The target is the crossover junction endodeoxyribonuclease RuvC from Deinococcus radiodurans.

Target sequence: MRVLGIDPGLANLGLGLVEGDVRRAKHLYHVCLTTESAWLMPRRLQYLHEELTRLLTEYRPDAVAIEDQILRRQADVAFKVGQAFGVVQLACAQAGVPIHAYGPMQVKKSLVGTGRADKEQVIYMVKASLGIRELFNNHAADALALALTHLAHAPMQERSERLAAAGRAARTGDAPLRR

Starting minibinder sequence: SDDEDDVTEEEVEDLEDRAVAAGPEAQRILFLYGASALLLAQVKDNLRALEASDEDTEAEQKRLRKTVRYLRRMAKRRRKKLLEVIAAN

Computed backbone of the complex, before any changes:
């Protein structure tokens, strides 16, 4: 399974790509896409969309993992993150790639062991588990953290969905090979 | 302790089936356990690669050994909690 983690932001959009399963994870790629506040908003959004479309086409991930956008009390922060999130959703829809959302506490609990973990603990665990020795951008690290979280979670989602589908088929009498 | 780190594909599938049957709490703990097991396996592999490569990684090796011990304890606690919740349902 190949997972693209995305840490959405207008000025900095973190991207992290991993491949594996519940027993292994291989780092494939990471970058932070940047835009300038001096750019007109349509140009910033176009740039992010073009780069995401290129990466989705090049790497063909099976899933995208993104931070769950909990309602924020600061309207200006919510607006900027929401615009970047909208670009991500559009690019994924056009590429046919499903999006999975994870809360910040869920990521911290998964990777460090406590929802009260700090950023440096999350970054350390990403580097330690993926064998990354180089200094890299915090947004790319957060994106890799999301990708790792999804890689660990995906088998349970698939199993749960299969059991639910089998339960529906048994209740309705439908054949299991129905398309 | 080292033999407990290696989880078979069959054991993982059995825990998944039992956790889905036991409900949402068991499923959340299964997810956390699965993440711990993945990270433990990955950090162990990276430690082995450092030990095999060269001599200038001794401080990193020491940090990774501490991380392996931490992840092993965390995975054990989560597996134990998972089995308790499964048994209660």
């Amino acid at each position: 399974m190949r997972v693209l983690g995305i840490d959405p932001g207008l000025a900095n959009l973190g991207l992290g790509l991993v491949e594996g399963d519940v027993r292994r994870a291989k780092h494939l790629y990471h970058v932070c896409l940047t835009t300038e506040s001096a750019w007109l908003m349509p140009r910033r959004l176009q740039y992010l969309h073009e780069e995401l479309t290129r990466l989705l086409t090049e790497y063909r991930p099976d899933a995208v993992a993104i931070e769950d956008q909990i309602l924020r009390r600061q309207a200006d922060v919510a607006f900027k993150v929401g615009q970047a999130f909208g670009v991500v959703q559009l690019a994924c829809a056009q590429a046919g790639v499903p999006i999975h959302a994870y809360g910040p506490m869920q990521v911290k609990k998964s990777l460090v062991g406590t929802g009260r973990a700090d950023k440096e603990q999350v970054i350390y665990m990403v580097k330690a588990s993926l064998g990354i020795r180089e200094l890299f951008n915090n947004h790319a690290a957060d994106a890799l953290a999301l990708a790792l979280t999804h890689l660990a979670h995906a088998p349970m989602q698939e199993r749960s969905e299969r059991l639910a589908a089998a339960g529906r088929a048994a209740r309705t009498g439908d054949a299991p090979l129905r398309r | 302790s080292d033999d407990e780190d290696d989880v078979t594909e069959e054991e993982v599938e059995d825990l998944e089936d039992r956790a889905v049957a036991a409900g949402p709490e068991a499923q959340r703990i299964l997810f956390l356990y699965g993440a711990s097991a993945l990270l433990l396996a990955q950090v162990k592999d990276n430690l082995r690669a450092l030990e095999a490569s060269d001599e200038d990684t001794e401080a990193e090796q020491k940090r990774l050994r501490k991380t392996v011990r931490y992840l092993r304890r965390m995975a054990k606690r989560r597996r134990k909690k998972l089995l308790e919740v499964i048994a209660a349902n």

All structures and binding effects described here are computed predictions, not experimental observations.

## Design 1

Replacing T with R at position 8 and R with Y at position 78 leaves the predicted interaction with the target about the same. Binder loop residue 8 loses only a marginal contact with target R23. On helix 3, Y78 preserves the arginine's hydrogen bond to the backbone of target K109 and adds one to G113. Elsewhere, binder D17 loses its salt bridge to target R159, so gains and losses may cancel. The starting design remains the parent sequence.

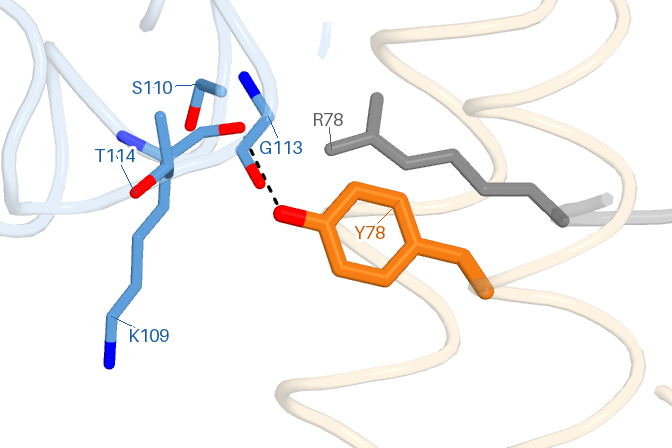
R to Y at position 78, with the old side chain gray, the new one orange, and target K109, S110, G113 and T114 blue. Throughout, dashed lines are the polar contacts of just the one model drawn; the discussion ignores those that don't recur across predictions.

## Design 2

Together, G to L at position 34, Q to W at position 42 and N to Q at position 46 seem to diminish predicted affinity sharply. In the parent sequence, Q42 hydrogen-bonds to the target backbone at A25 and S129, and N46 at A128 and S129. The variant cannot be placed reliably on the target. Tryptophan may be too bulky for this close approach of helix 2, but no single replacement is isolated, and none is kept.

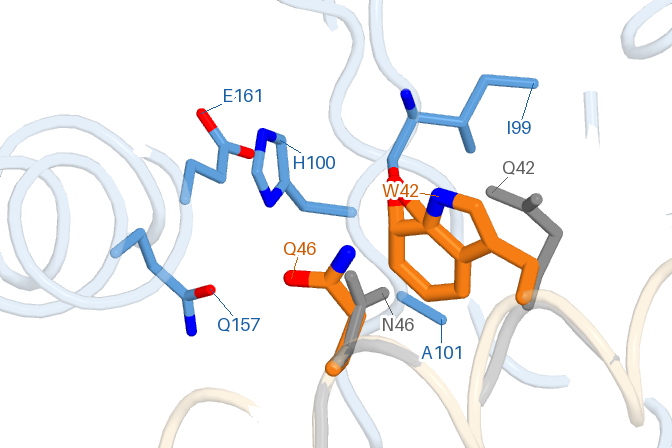
Q to W at position 42 and N to Q at position 46, with the old binder overlaid on the new pose near target I99, H100, A101, Q157 and E161.

## Design 3

When F to N at position 31 and Q to N at position 42 are modeled, the complex is stabilized. On helix 2, F31 lies against target Q106, S110, T149, A152 and H153, whereas N31 touches H153 and M156. The shorter N42 keeps the backbone hydrogen bonds to target A25 and S129 but releases R24, which now meets binder A41 and forms a salt bridge with binder D45. Smaller side chains may let the helix settle more comfortably. Both replacements enter the parent sequence.

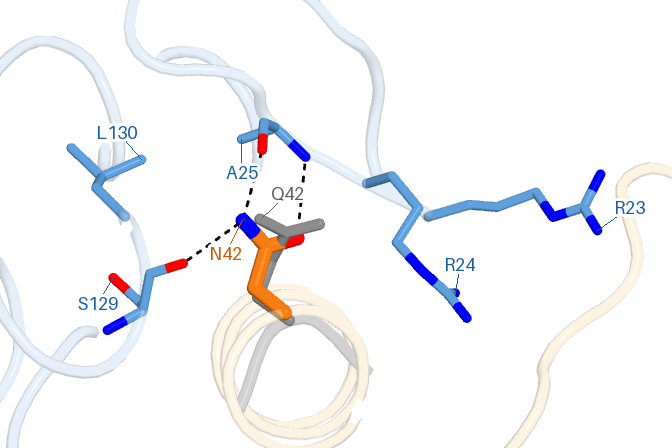
Q to N at position 42, beside target R24, A25 and S129.

## Design 4

Predicted binding strength with N to T at position 31, L to R at position 32 and A to Q at position 35 seems level with the parent sequence. Binder T31 still touches target H153, and R32 keeps target K109 but loses S110. Where A35 simply rests on target S110, Q35 hydrogen-bonds to it and to the L148 backbone. Burying a polar group costs its bonds to water, which may offset this gain. The parent sequence is unchanged.

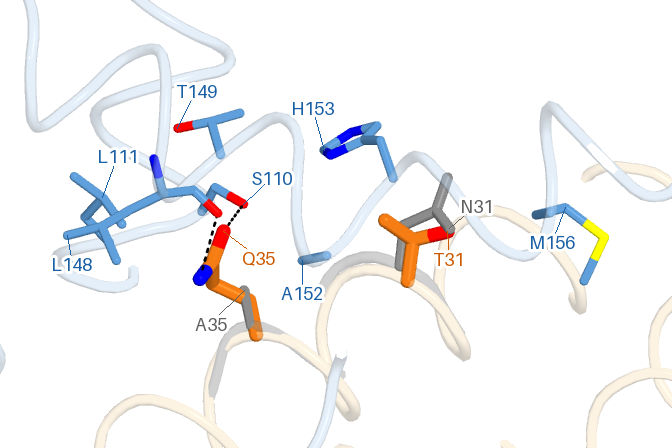
A to Q at position 35 and N to T at position 31, with target S110, L111, L148, A152 and H153.

## Design 5

The pairing of E to L at position 16 with L to Y at position 64 slightly strengthens the predicted interaction. On helix 1, L16 gives up the glutamate's salt bridge to target R159 and lies against the nonpolar P155 and M156, while binder E13 takes over the bridge. On helix 3, Y64 keeps target A128 and also reaches Y124. Either improvement in packing could account for the small gain, and both replacements are carried forward.

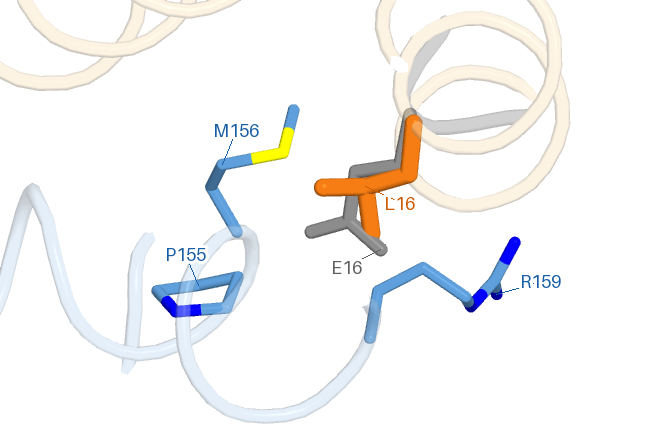
E to L at position 16, near target P155, M156 and R159.

## Design 6

N to Q at position 31 with T to Q at position 57 seems to leave computed affinity intact. The longer Q31 still touches target H153, adding a hydrogen bond to its backbone and a contact with M156, although binder L30 loses that methionine. Binder loop residue 57 only grazes target R133 in either form. Neither replacement is retained.

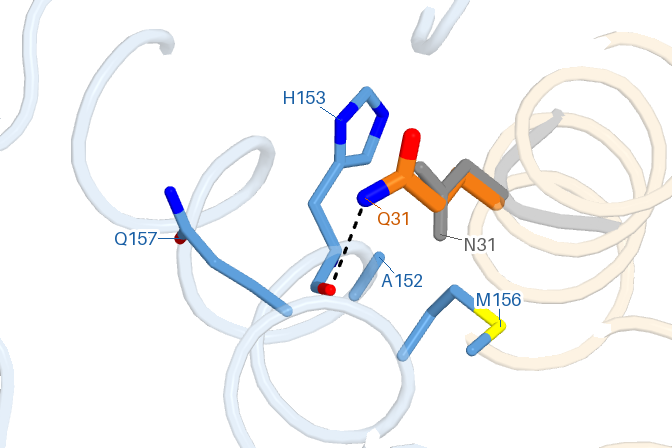
N to Q at position 31, with target A152, H153, M156 and Q157.

## Design 7

When V to A at position 20, E to L at position 60 and R to S at position 63 are modeled, the complex is about as stable as before. The small A20 largely withdraws from target M156 and L163. On helix 3, L60 touches target R133 without the former salt bridge, and S63 hydrogen-bonds to target Y124 where arginine rested against it. The lost contacts may be minor or compensated. The parent sequence stands.

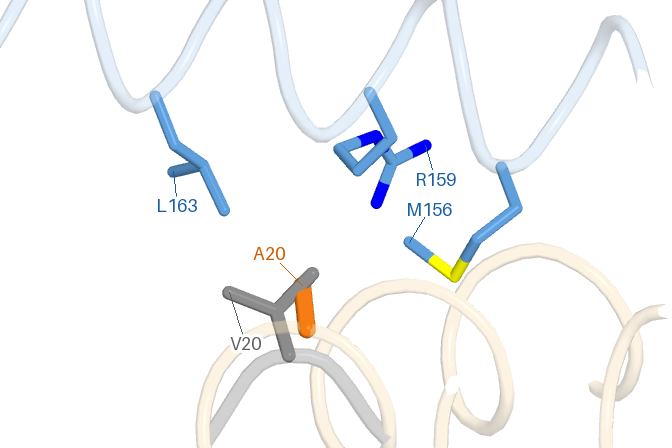
V to A at position 20, near target M156, R159 and L163.

## Design 8

Predicted binding strength with N to W at position 42 and D to Y at position 45 seems far lower than for the parent sequence. The replacements remove the amide that bonds to the backbone of target A25 and S129, and the charge that pairs with target R24. No dependable binding arrangement emerges, and both are dropped. Tryptophan at position 42 is shared with design 2, which suggests crowding, although it is never tested alone.

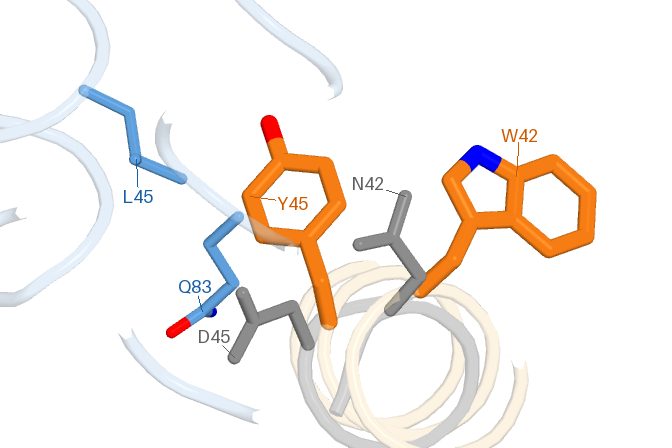
N to W at position 42 and D to Y at position 45, with the old binder overlaid on the new pose near target L45 and Q83.

## Design 9

Combining L to A at position 30, E to L at position 60 and R to I at position 63 leaves the predicted interaction much as it was. A30 loses most of the leucine's contact with target M156. L60 again touches target R133 without a charge pair, and I63 takes the arginine's place against target Y124. Nonpolar contact appears sufficient at these two helix 3 positions. Nothing is carried forward.

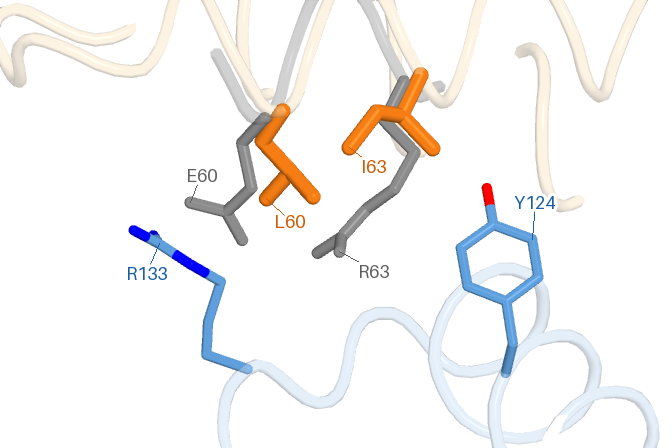
E to L at position 60 and R to I at position 63, with target Y124 and R133.

## Design 10

V to A at position 20 with R to E at position 63 seems to preserve predicted affinity. A20 reaches target M156 but no longer L163. Binder E63 exchanges packing against target Y124 for a hydrogen bond through its own backbone. Tolerance of this charge reversal suggests that the arginine's positive charge contributes little. The parent sequence is kept.

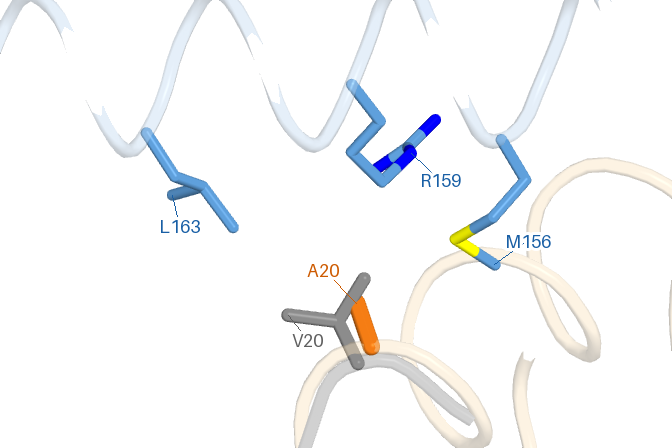
V to A at position 20, shown with target M156, R159 and L163.

## Design 11

When E to L at position 60 and R to S at position 63 are modeled, the stability of the complex is essentially unaffected. L60 gives up the salt bridge to target R133, and S63 trades packing for hydrogen bonds to target Y124. This is design 7 with binder V20 left in place, so the similar outcomes imply that valine offers little over alanine there. Neither replacement is adopted.

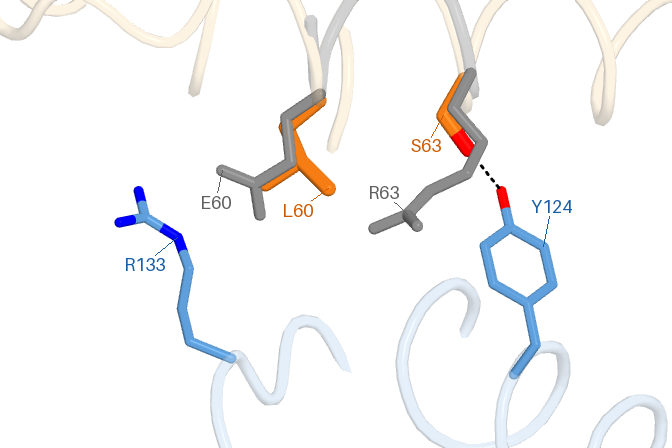
E to L at position 60 and R to S at position 63, beside target Y124 and R133.

## Design 12

Predicted binding strength with G to F at position 34, E to L at position 60 and R to A at position 79 seems higher than for the parent sequence. Lacking a side chain, G34 scarcely reaches target V22 and A152, whereas F34 sits against both and against P155. L60 behaves as in earlier, neutral designs, and binder residue 79 has no lasting target contact in either form. The gain therefore probably comes from the ring covering a hydrophobic patch. All three replacements join the parent sequence.

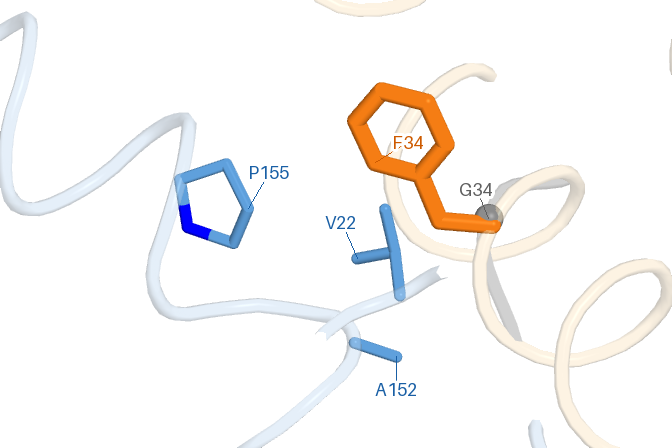
G to F at position 34, with target V22, A152 and P155.

## Design 13

Introducing A to K at position 59 and R to E at position 63 makes little difference to the predicted interaction. Binder residue 59 does not engage the target before or after. E63 again substitutes a backbone hydrogen bond for packing against target Y124, and binder Y64 also loses that tyrosine, with no evident net cost. The parent sequence stays.

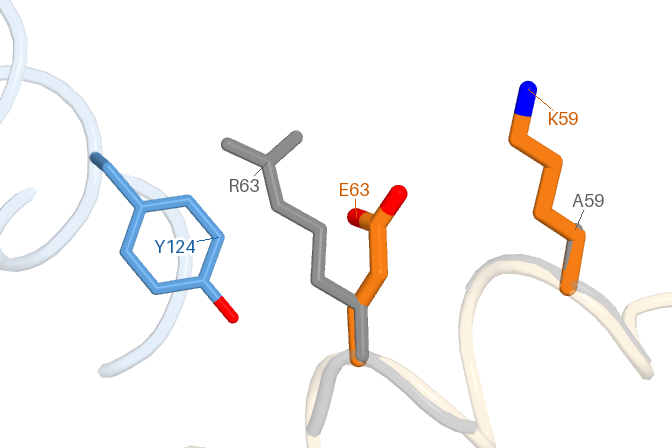
R to E at position 63 and A to K at position 59, with target Y124.

## Design 14

R to S at position 63 with A to R at position 79 seems to leave modeled affinity intact. S63 once more hydrogen-bonds to target Y124 in place of packing, and the restored R79 finds no stable partner on the target. This supports the inference that position 79 contributes little to the gain in design 12. Neither replacement is kept.

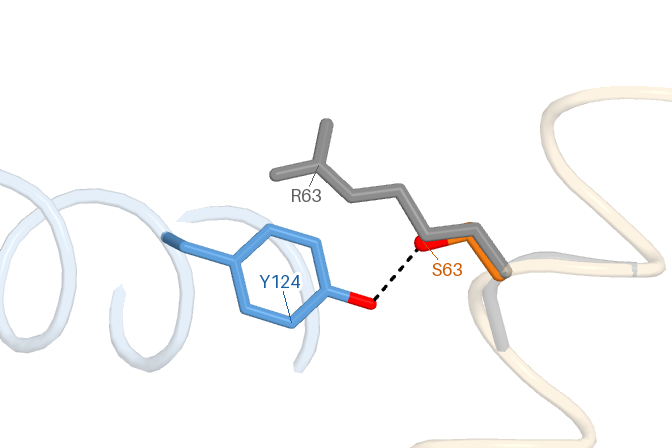
R to S at position 63, beside target Y124.

## Design 15

When S to N at position 1 and R to E at position 63 are modeled, the complex is about equally stable. The binder's first residue makes no persistent target contact either way, and E63 repeats its switch from packing to a backbone hydrogen bond with target Y124. The charge at position 63 again appears unimportant, and the parent sequence is retained.

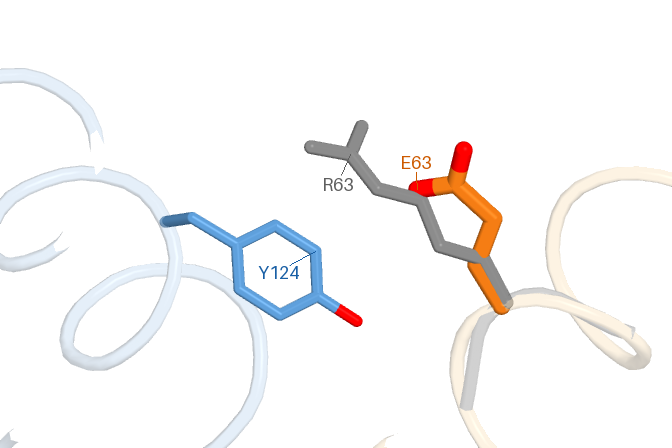
R to E at position 63, beside target Y124.

## Design 16

Computed binding strength with L to I at position 38 and R to W at position 63 seems level with the parent sequence. On helix 2, L38 touches target V22, R24 and A25, while I38 keeps V22 and shifts to target D21, L151 and A152, apparently an even exchange. W63 bonds to target Y124 through its backbone, and its large ring adds no packing. Both replacements are set aside.

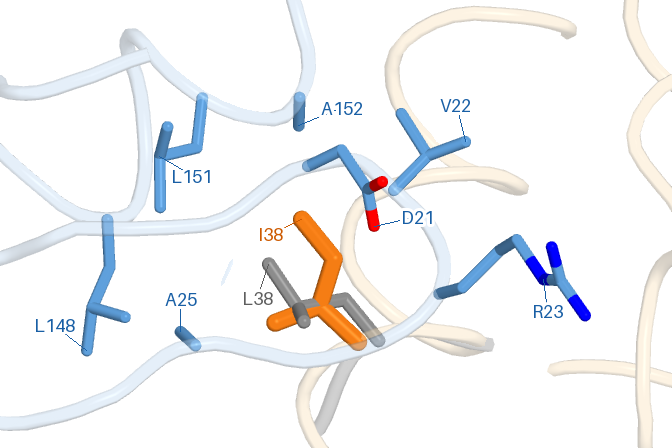
L to I at position 38, among target D21, V22, A25, L151 and A152.

## Design 17

The combination of D to Q at position 17, N to S at position 31 and M to I at position 74 leaves the predicted interaction nearly unchanged. Neutral Q17 loses the salt bridge to target R159, S31 keeps target H153, and I74 largely retreats from target V112 and G113. A new hydrogen bond from binder R78 to the backbone of target G113 may partly compensate. The parent sequence stands.

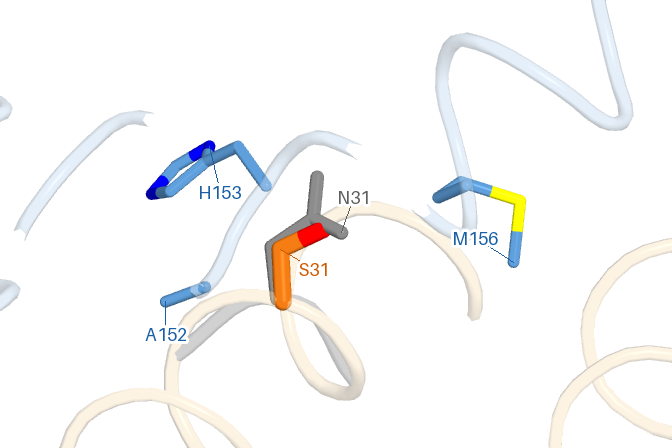
N to S at position 31, near target A152, H153 and M156.

## Design 18

L to A at position 50 with R to K at position 63 seems to maintain predicted affinity. Binder residue 50 only brushes target R133 in either form, and K63 rests on target Y124 as arginine does. Binder D56 takes over from E55 in pairing with target R133, suggesting that neighboring acidic residues can stand in for each other. Neither replacement is carried forward.

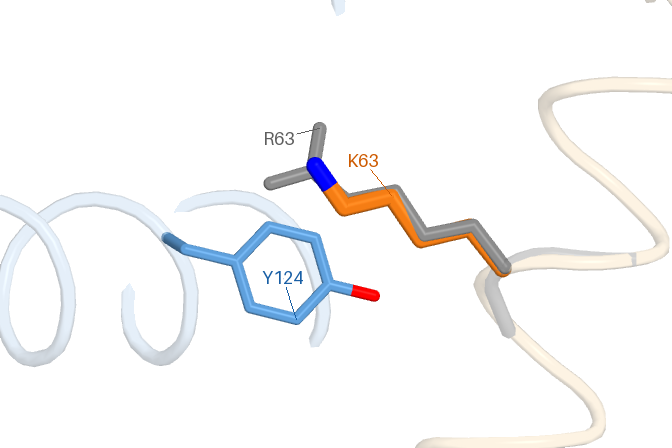
R to K at position 63, beside target Y124.

## What the predictions favor

The best sequence overall is design 12, which is predicted to bind far better than the start. It carries E to L at position 16, F to N at 31, G to F at 34, Q to N at 42, E to L at 60, L to Y at 64 and R to A at 79.

Final sequence: SDDEDDVTEEEVEDLLDRAVAAGPEAQRILNLYFASALLLANVKDNLRALEASDEDTEALQKRYRKTVRYLRRMAKRRAKKLLEVIAAN

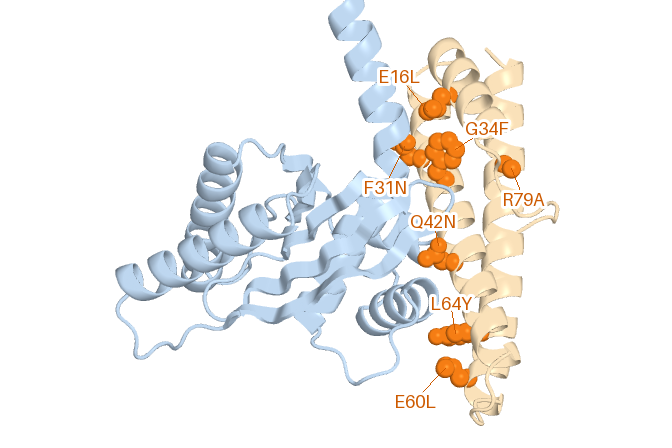
The final complex, with the target pale blue, the binder pale orange and side chains that differ from the start as orange spheres.

The predictions favor an interface centered on binder helix 2, with compact amides at positions 42 and 46 bonding to the target backbone at A25, A128 and S129, and an acidic residue at 45 pairing with target R24. They favor an aromatic ring at 34 over target V22, A152 and P155, and accept leucine or isoleucine at 38. Position 31 suits a modest polar side chain, with N, T, Q and S faring similarly.

On the flanking helices, the models lean toward leucine at 16 against target P155 and M156, a nearby acid for target R159, and tyrosine at 64 beside target Y124 and A128. Binder T67, Y70, L71 and R78 extend the interface, though only R78 is varied. Positions 20, 60 and especially 63 tolerate change. Because replacements come in groups, these individual preferences remain inferences.

The main thing to avoid is added bulk around binder positions 42, 45 and 46, particularly tryptophan at 42. Extra hydrogen bonds elsewhere do not by themselves promise higher predicted affinity.